Side-chain swaps in a nanobody designed against Staphylococcus aureus ComGD

The target was ComGD, a minor pilin of the competence type IV pilus of Staphylococcus aureus. The site was a patch of strands and adjoining loops with a mixture of polar, charged and aliphatic side chains. The binder was a 116-residue nanobody (VHH), numbered sequentially along the chain rather than by an antibody scheme. All structures and effects described here came from computation, and none was measured in an experiment.

Target sequence: MSIFLLLTMTSKGLSNLRVIDDEANIISFITELNYIKSQAIANQGYINVRFYENSDTIKVIENNKIRFLKLKVGKIINVAKVDIIAFDKKGNINKFGSITIDNNNSIYRIIFHIEKGRIRYEKL

Starting nanobody: QVQLQESGGGLVQAGGSLRLSCVASGRTVSFKHTVWFRQAPGKERKFVAAIVGSRTIYAESVKGRFTISRDNAKNTVHLQMNSLKPEDTAVYYCHSAFEGDDGTYWGKGTQVTVSS

In the starting model, the binder's CDR2 lay against target Asn78, Ile107, Glu122 and Leu124, while CDR1 and CDR3 met at target Asn105. Framework residues reached target Asn54, Lys75 and Ile77. Every swap was made in the nanobody, and each candidate was built from and compared with the current lead, initially the starting design.

The first candidate carried Ile57→Val in CDR2, where isoleucine rested against target Asn78. Predicted affinity was much lower, and no reliable complex emerged. Valine may have given up some contact without offering anything to this polar neighbour.

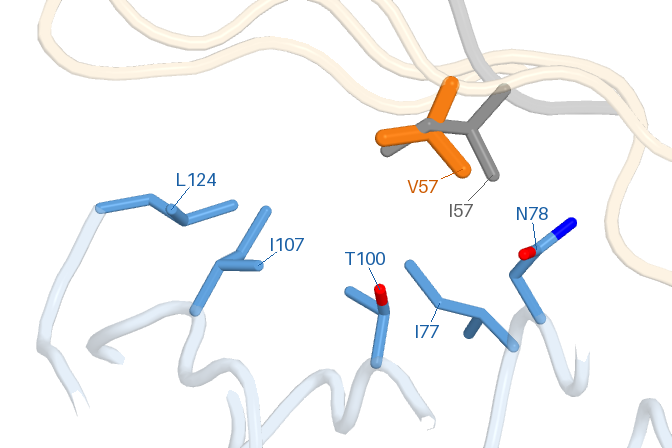
Ile57→Val near target Ile77, Asn78 and Thr100, with the old side chain in gray, the new one in orange and target residues in blue. These views use one predicted model apiece and draw its polar contacts as dashes; a bond that most other predictions lack is treated as absent in the text.

His33→Arg replaced a CDR1 histidine that lay against target Asn105 and Ile107. This was predicted to impair binding severely. The binder could not be placed with confidence, so how arginine sat in this background remained unknown.

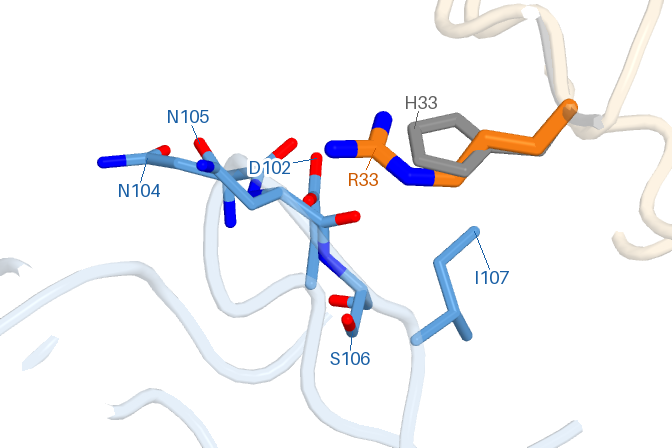
His33→Arg, laid onto the earlier design's pose, with target Asp102, Asn104, Asn105 and Ile107.

Val52→Trp altered a CDR2 residue in contact with target Ile107 and Leu124. Predicted affinity fell sharply, and the binding geometry became uncertain. Although these neighbours were hydrophobic, there was probably too little room for an indole ring.

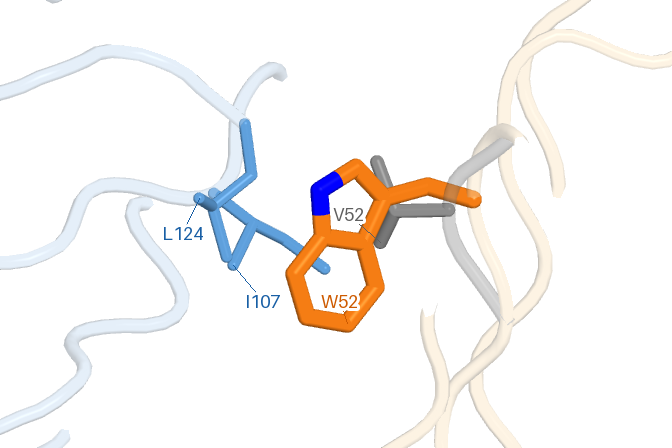
Val52→Trp, laid onto the earlier design's pose, with target Ile107 and Leu124.

Val52→Ile added just one carbon against the same target pair. It too was predicted to impair binding greatly and gave no dependable model, suggesting that even a little extra bulk was hard to accommodate.

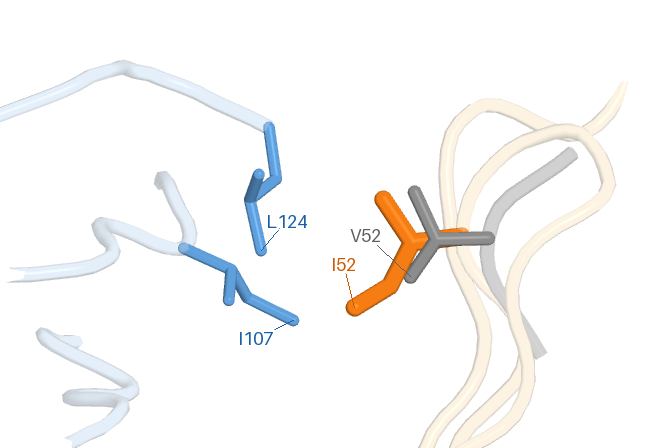
Val52→Ile beside target Ile107 and Leu124.

Ile57→Asp put a carboxylate in place of the aliphatic side chain touching target Asn78. Predicted affinity was much higher, and this candidate became the current lead. Asp57 hydrogen-bonded to target Asn78 and Thr100, nestled against the latter and formed a salt bridge with target Arg109. The interface also shifted: the backbone of binder Thr56 bonded to Arg109, and binder Phe37 and Phe47 met target Ile77 and Asn78, respectively. Framework contacts with target Asn54 were lost, as was that between binder Thr104 and target Asn105. The carboxylate probably satisfied a cluster of hydrogen-bond donors and a positive charge that isoleucine could not use.

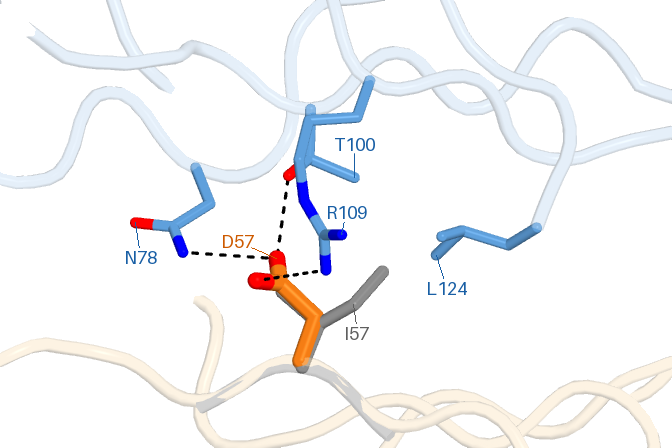
Ile57→Asp, with the old binder laid onto the new pose, among target Asn78, Thr100 and Arg109.

Asp57→Ala cut the side chain engaging target Asn78, Thr100 and Arg109 back to a methyl group. The swap was predicted to impair binding heavily, leaving no credible arrangement of the partners. This was consistent with the carboxylate acting as an anchor.

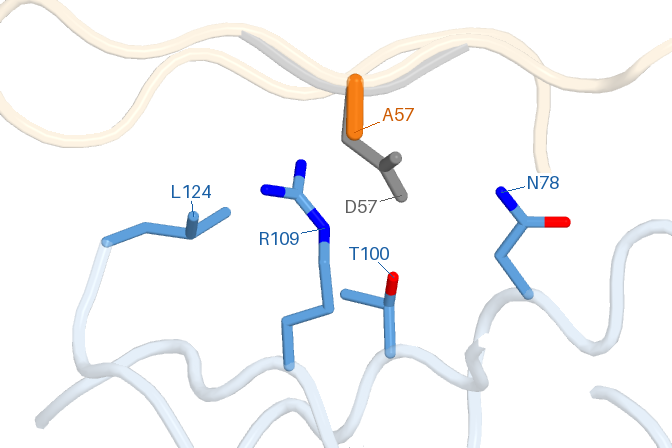
Asp57→Ala, laid onto the earlier design's pose, with target Asn78, Thr100 and Arg109.

In CDR3, Thr104→Asp changed a residue that only grazed target Asn104. Predicted affinity was far lower, and the complex was poorly defined. So slight a contact did not explain the loss, although repulsion from target Asp102 was one possibility.

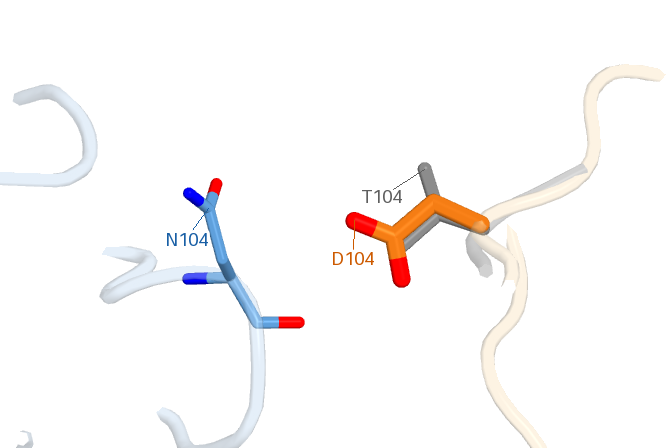
Thr104→Asp, laid onto the earlier design's pose, with target Asn104.

Thr56→Asn involved a CDR2 residue that bonded to target Arg109 through its backbone. A large drop in affinity was predicted, with no trustworthy placement of the binder. Asparagine has the same backbone groups, so the effect may have been indirect, through the local conformation next to Asp57.

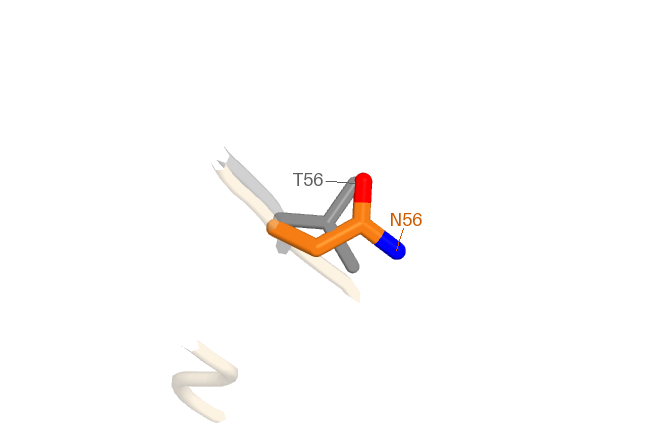
Thr56→Asn, with no target residue close enough to be drawn.

Ala97→Tyr introduced an aromatic ring at a CDR3 position with no consistent target contact. It was predicted to impair binding strongly, and the model did not settle on a convincing complex. The ring may have crowded the nearby target loop or the binder's own loops.

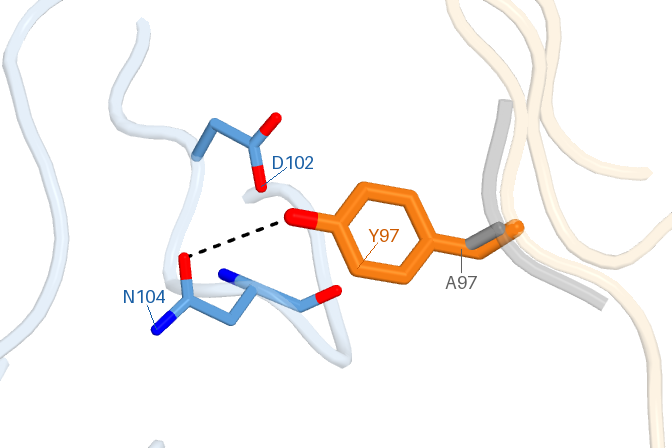
Ala97→Tyr near target Asp102 and Asn104.

His33→Arg + Asp57→Ala changed both the histidine against target Asn105 and Ile107 and the aspartate bound to target Asn78, Thr100 and Arg109. Predicted affinity was much lower, again without a reliable structure. Asp57→Ala alone had done the same to this lead, so the pair revealed little about arginine.

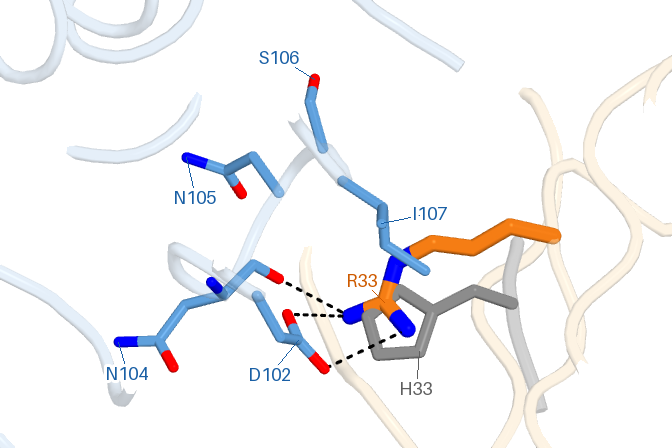
His33→Arg, laid onto the earlier design's pose, with target Asp102, Asn104, Asn105 and Ile107.

Asp57→Leu offered target Asn78, Thr100 and Arg109 a similarly shaped but nonpolar side chain. This was predicted to impair binding greatly. Leucine still touched Thr100, but the hydrogen bonds and salt bridge vanished, along with the Thr56 backbone bond. The binder's framework returned to target Asn54, and a new backbone bond from binder Asp102 to target Asn105 did not compensate. Shape alone appeared insufficient at this position.

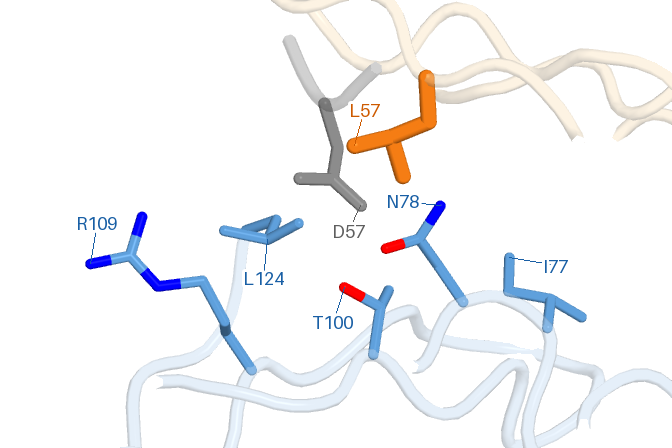
Asp57→Leu among target Asn78, Thr100, Arg109 and Leu124.

Thr56→Arg placed a long, basic side chain on the residue whose backbone bonded to target Arg109. Predicted affinity was lower. Arg56 merely brushed Arg109, the backbone bond was lost, and binder Asp57 no longer sat snugly against target Thr100, although binder Asp102 gained a backbone bond to target Asn105. Like charges may have contributed, but the result with neutral asparagine suggested that threonine itself helped position this segment.

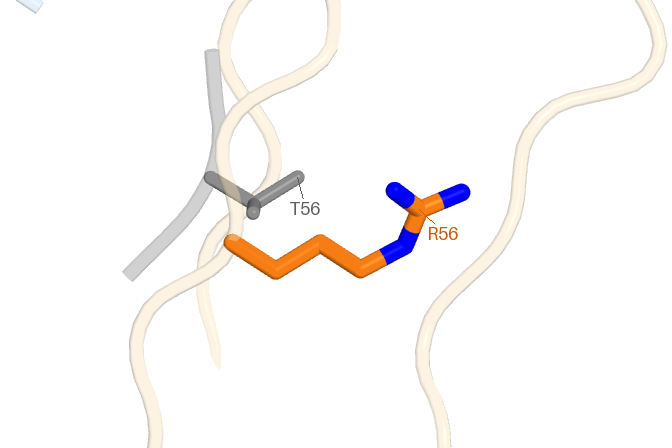
Thr56→Arg, with no target residue near enough to be shown.

Ala59→Val enlarged a CDR2 residue in marginal contact with target Asn78. A severe impairment of binding was predicted, and the binder's position became uncertain. A branched side chain may have crowded Asn78, a partner of Asp57.

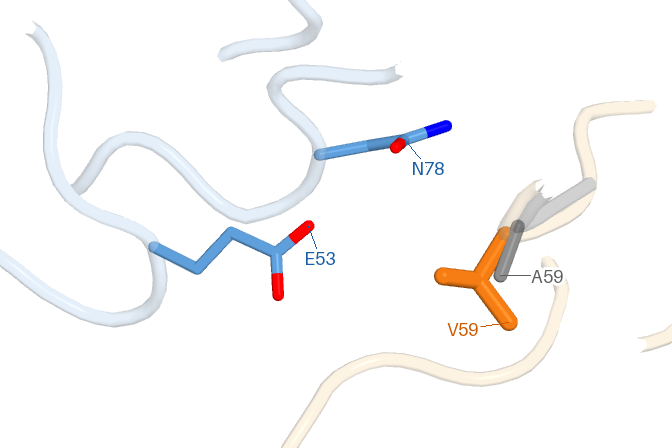
Ala59→Val near target Glu53 and Asn78.

His33→Arg + Asp101→Ser replaced the histidine against target Asn105 and Ile107, together with a CDR3 aspartate that had no lasting target contact. The pair was predicted to improve binding and became the current lead. Arg33 formed a salt bridge with target Asp102 and lay along target Asn104 and Ile107, while Ser101 remained out of contact. Binder Thr104 closed on target Asn104, and binder Lys32 lost a hydrogen bond to the backbone of target Asn105. The salt bridge was a plausible source of the gain, but neither swap was tested alone on this lead. Since arginine had fared poorly in both candidates lacking Asp57, its value may have depended on that anchor, on Ser101 or on both.

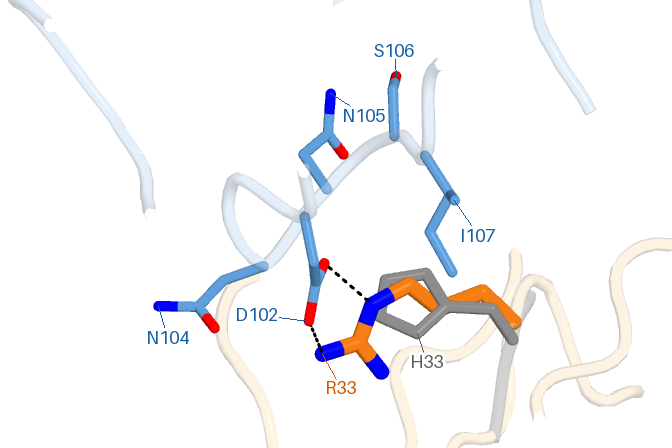
His33→Arg beside target Asp102, Asn104, Asn105 and Ile107.

Val52→Ala shortened the side chain facing target Ile107 and Leu124. Predicted affinity was higher, and the swap was carried into the current lead. Alanine kept the contact with Leu124 but not Ile107, while binder Lys32 settled against target Asn105 and binder Arg55 against target Glu122. A smaller residue probably let the surfaces approach more closely, in keeping with the results for tryptophan and isoleucine in the starting design.

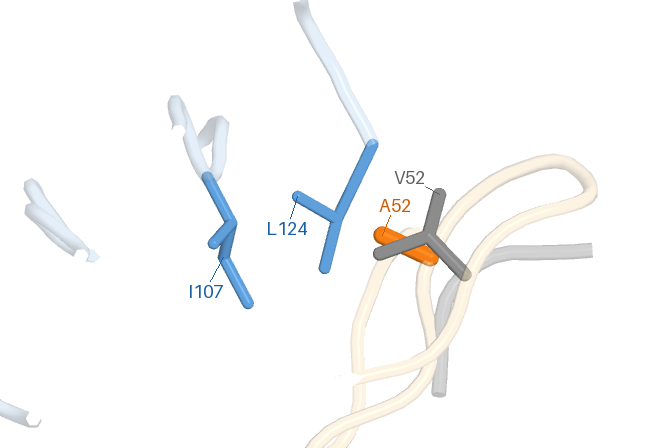
Val52→Ala beside target Ile107 and Leu124.

Asp57→Tyr + Thr104→Arg exchanged the carboxylate held by target Asn78, Thr100 and Arg109 and the threonine resting on target Asn104. Together they were predicted to impair binding severely, and no dependable complex was obtained. Loss of the carboxylate could have sufficed, but the effects could not be separated.

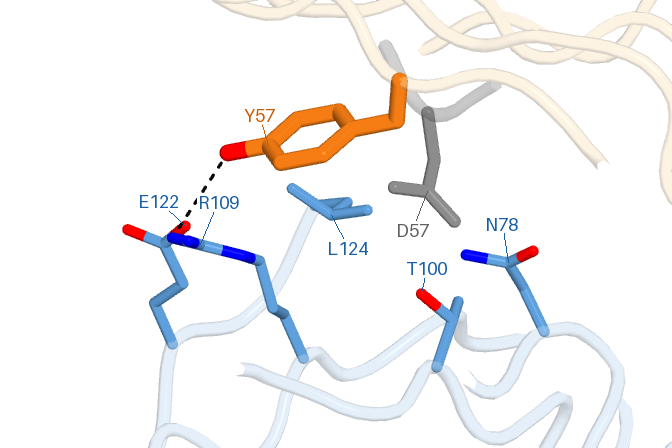
Asp57→Tyr, with target Asn78, Thr100, Arg109, Glu122 and Leu124.

Arg33→His + Asp57→Ile restored the starting residues at these positions, where arginine engaged target Asp102, Asn104 and Ile107, and aspartate engaged target Asn78, Thr100 and Arg109. Predicted affinity dropped steeply, and the binding mode was unresolved. Ala52 and Ser101 apparently could not sustain the interface without these charged side chains, though the share of each reversion was unknown.

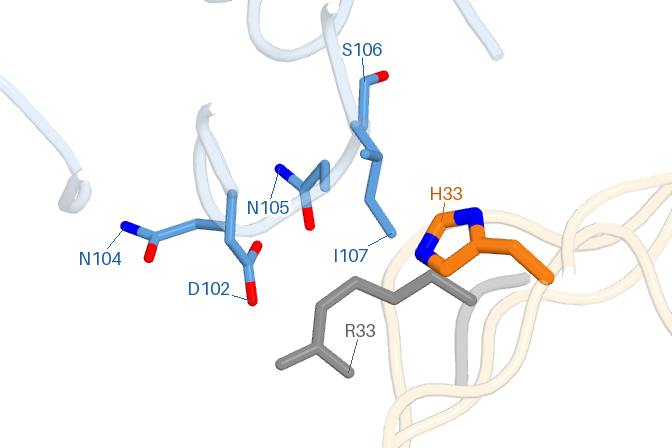
Arg33→His, with target Asp102, Asn104, Asn105 and Ile107.

Lys32→Thr + Ala97→Gln altered a CDR1 lysine that lay against and hydrogen-bonded to target Asn105, and an alanine at the fringe of target Asn104. The combination was predicted to impair binding greatly. Thr32 made no stable contact, and Gln97 took over hydrogen bonding to Asn105. Binder Arg33 lost its close fit against target Asp102 and Asn104, and its hydrogen bond to Asn104 moved to that residue's backbone. Replacing the bond to Asn105 thus seemed not to offset the disturbance around Arg33, for which either swap could have been responsible.

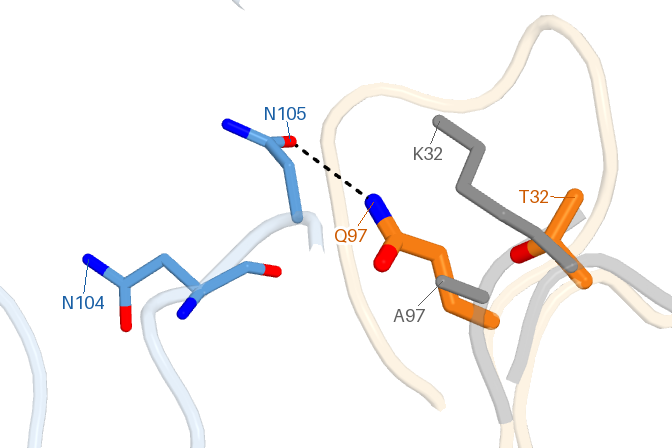
Lys32→Thr + Ala97→Gln near target Asn104 and Asn105.

Asp57→Glu lengthened the side chain bound to target Asn78, Thr100 and Arg109 by a methylene while keeping its charge. Predicted affinity was lower. Glutamate made the same hydrogen bonds and salt bridge, so the contacts did not explain the difference; extra flexibility or a strained fit may have been the cost.

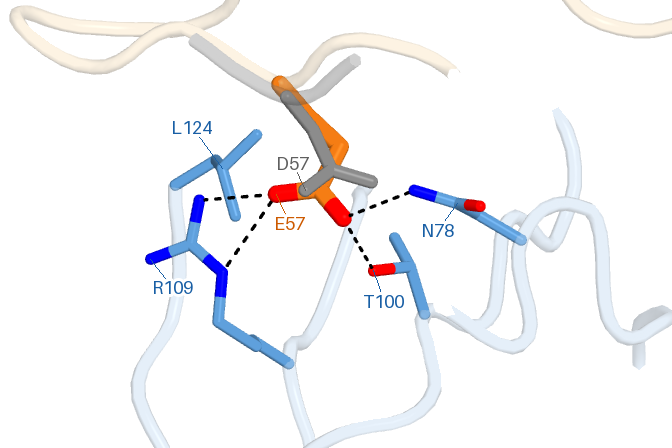
Asp57→Glu among target Asn78, Thr100, Arg109 and Leu124.

The best design overall was the lead carrying His33→Arg + Val52→Ala + Ile57→Asp + Asp101→Ser. Its interface was modelled with confidence, and its predicted affinity was much higher than that of the starting nanobody.

Final nanobody: QVQLQESGGGLVQAGGSLRLSCVASGRTVSFKRTVWFRQAPGKERKFVAAIAGSRTDYAESVKGRFTISRDNAKNTVHLQMNSLKPEDTAVYYCHSAFEGSDGTYWGKGTQVTVSS

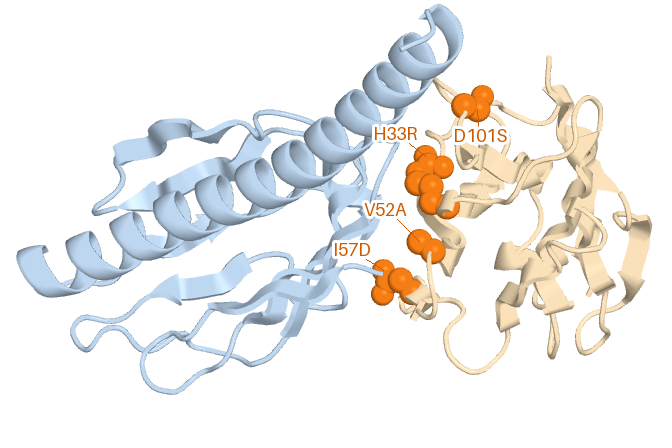
The whole final complex, with the target in pale blue, the binder in pale orange and the side chains that differ from the start as orange spheres.

Above all, the predictions favored a short carboxylate at binder position 57, facing target Asn78, Thr100 and Arg109. Glutamate was second to aspartate, and nonpolar residues were far behind. With that anchor present, they favored Arg33 reaching target Asp102 and Asn104, though only shown in company with Ser101, and a small side chain at position 52 against target Leu124. The surrounding binder residues completed the modelled interface: Lys32 at target Asn105, Thr104 at Asn104, Arg55 at Glu122 and Leu124, Phe47 at Ile77 and Asn78, and Glu60 at Ala80 and Lys81. Backbone hydrogen bonds from binder Thr56 to target Arg109 and from binder Tyr58 to target Asn78 flanked the anchor. The predictions argued against added bulk at positions 52, 59 and 97, against replacing Thr56 with asparagine or arginine, and against aspartate at position 104.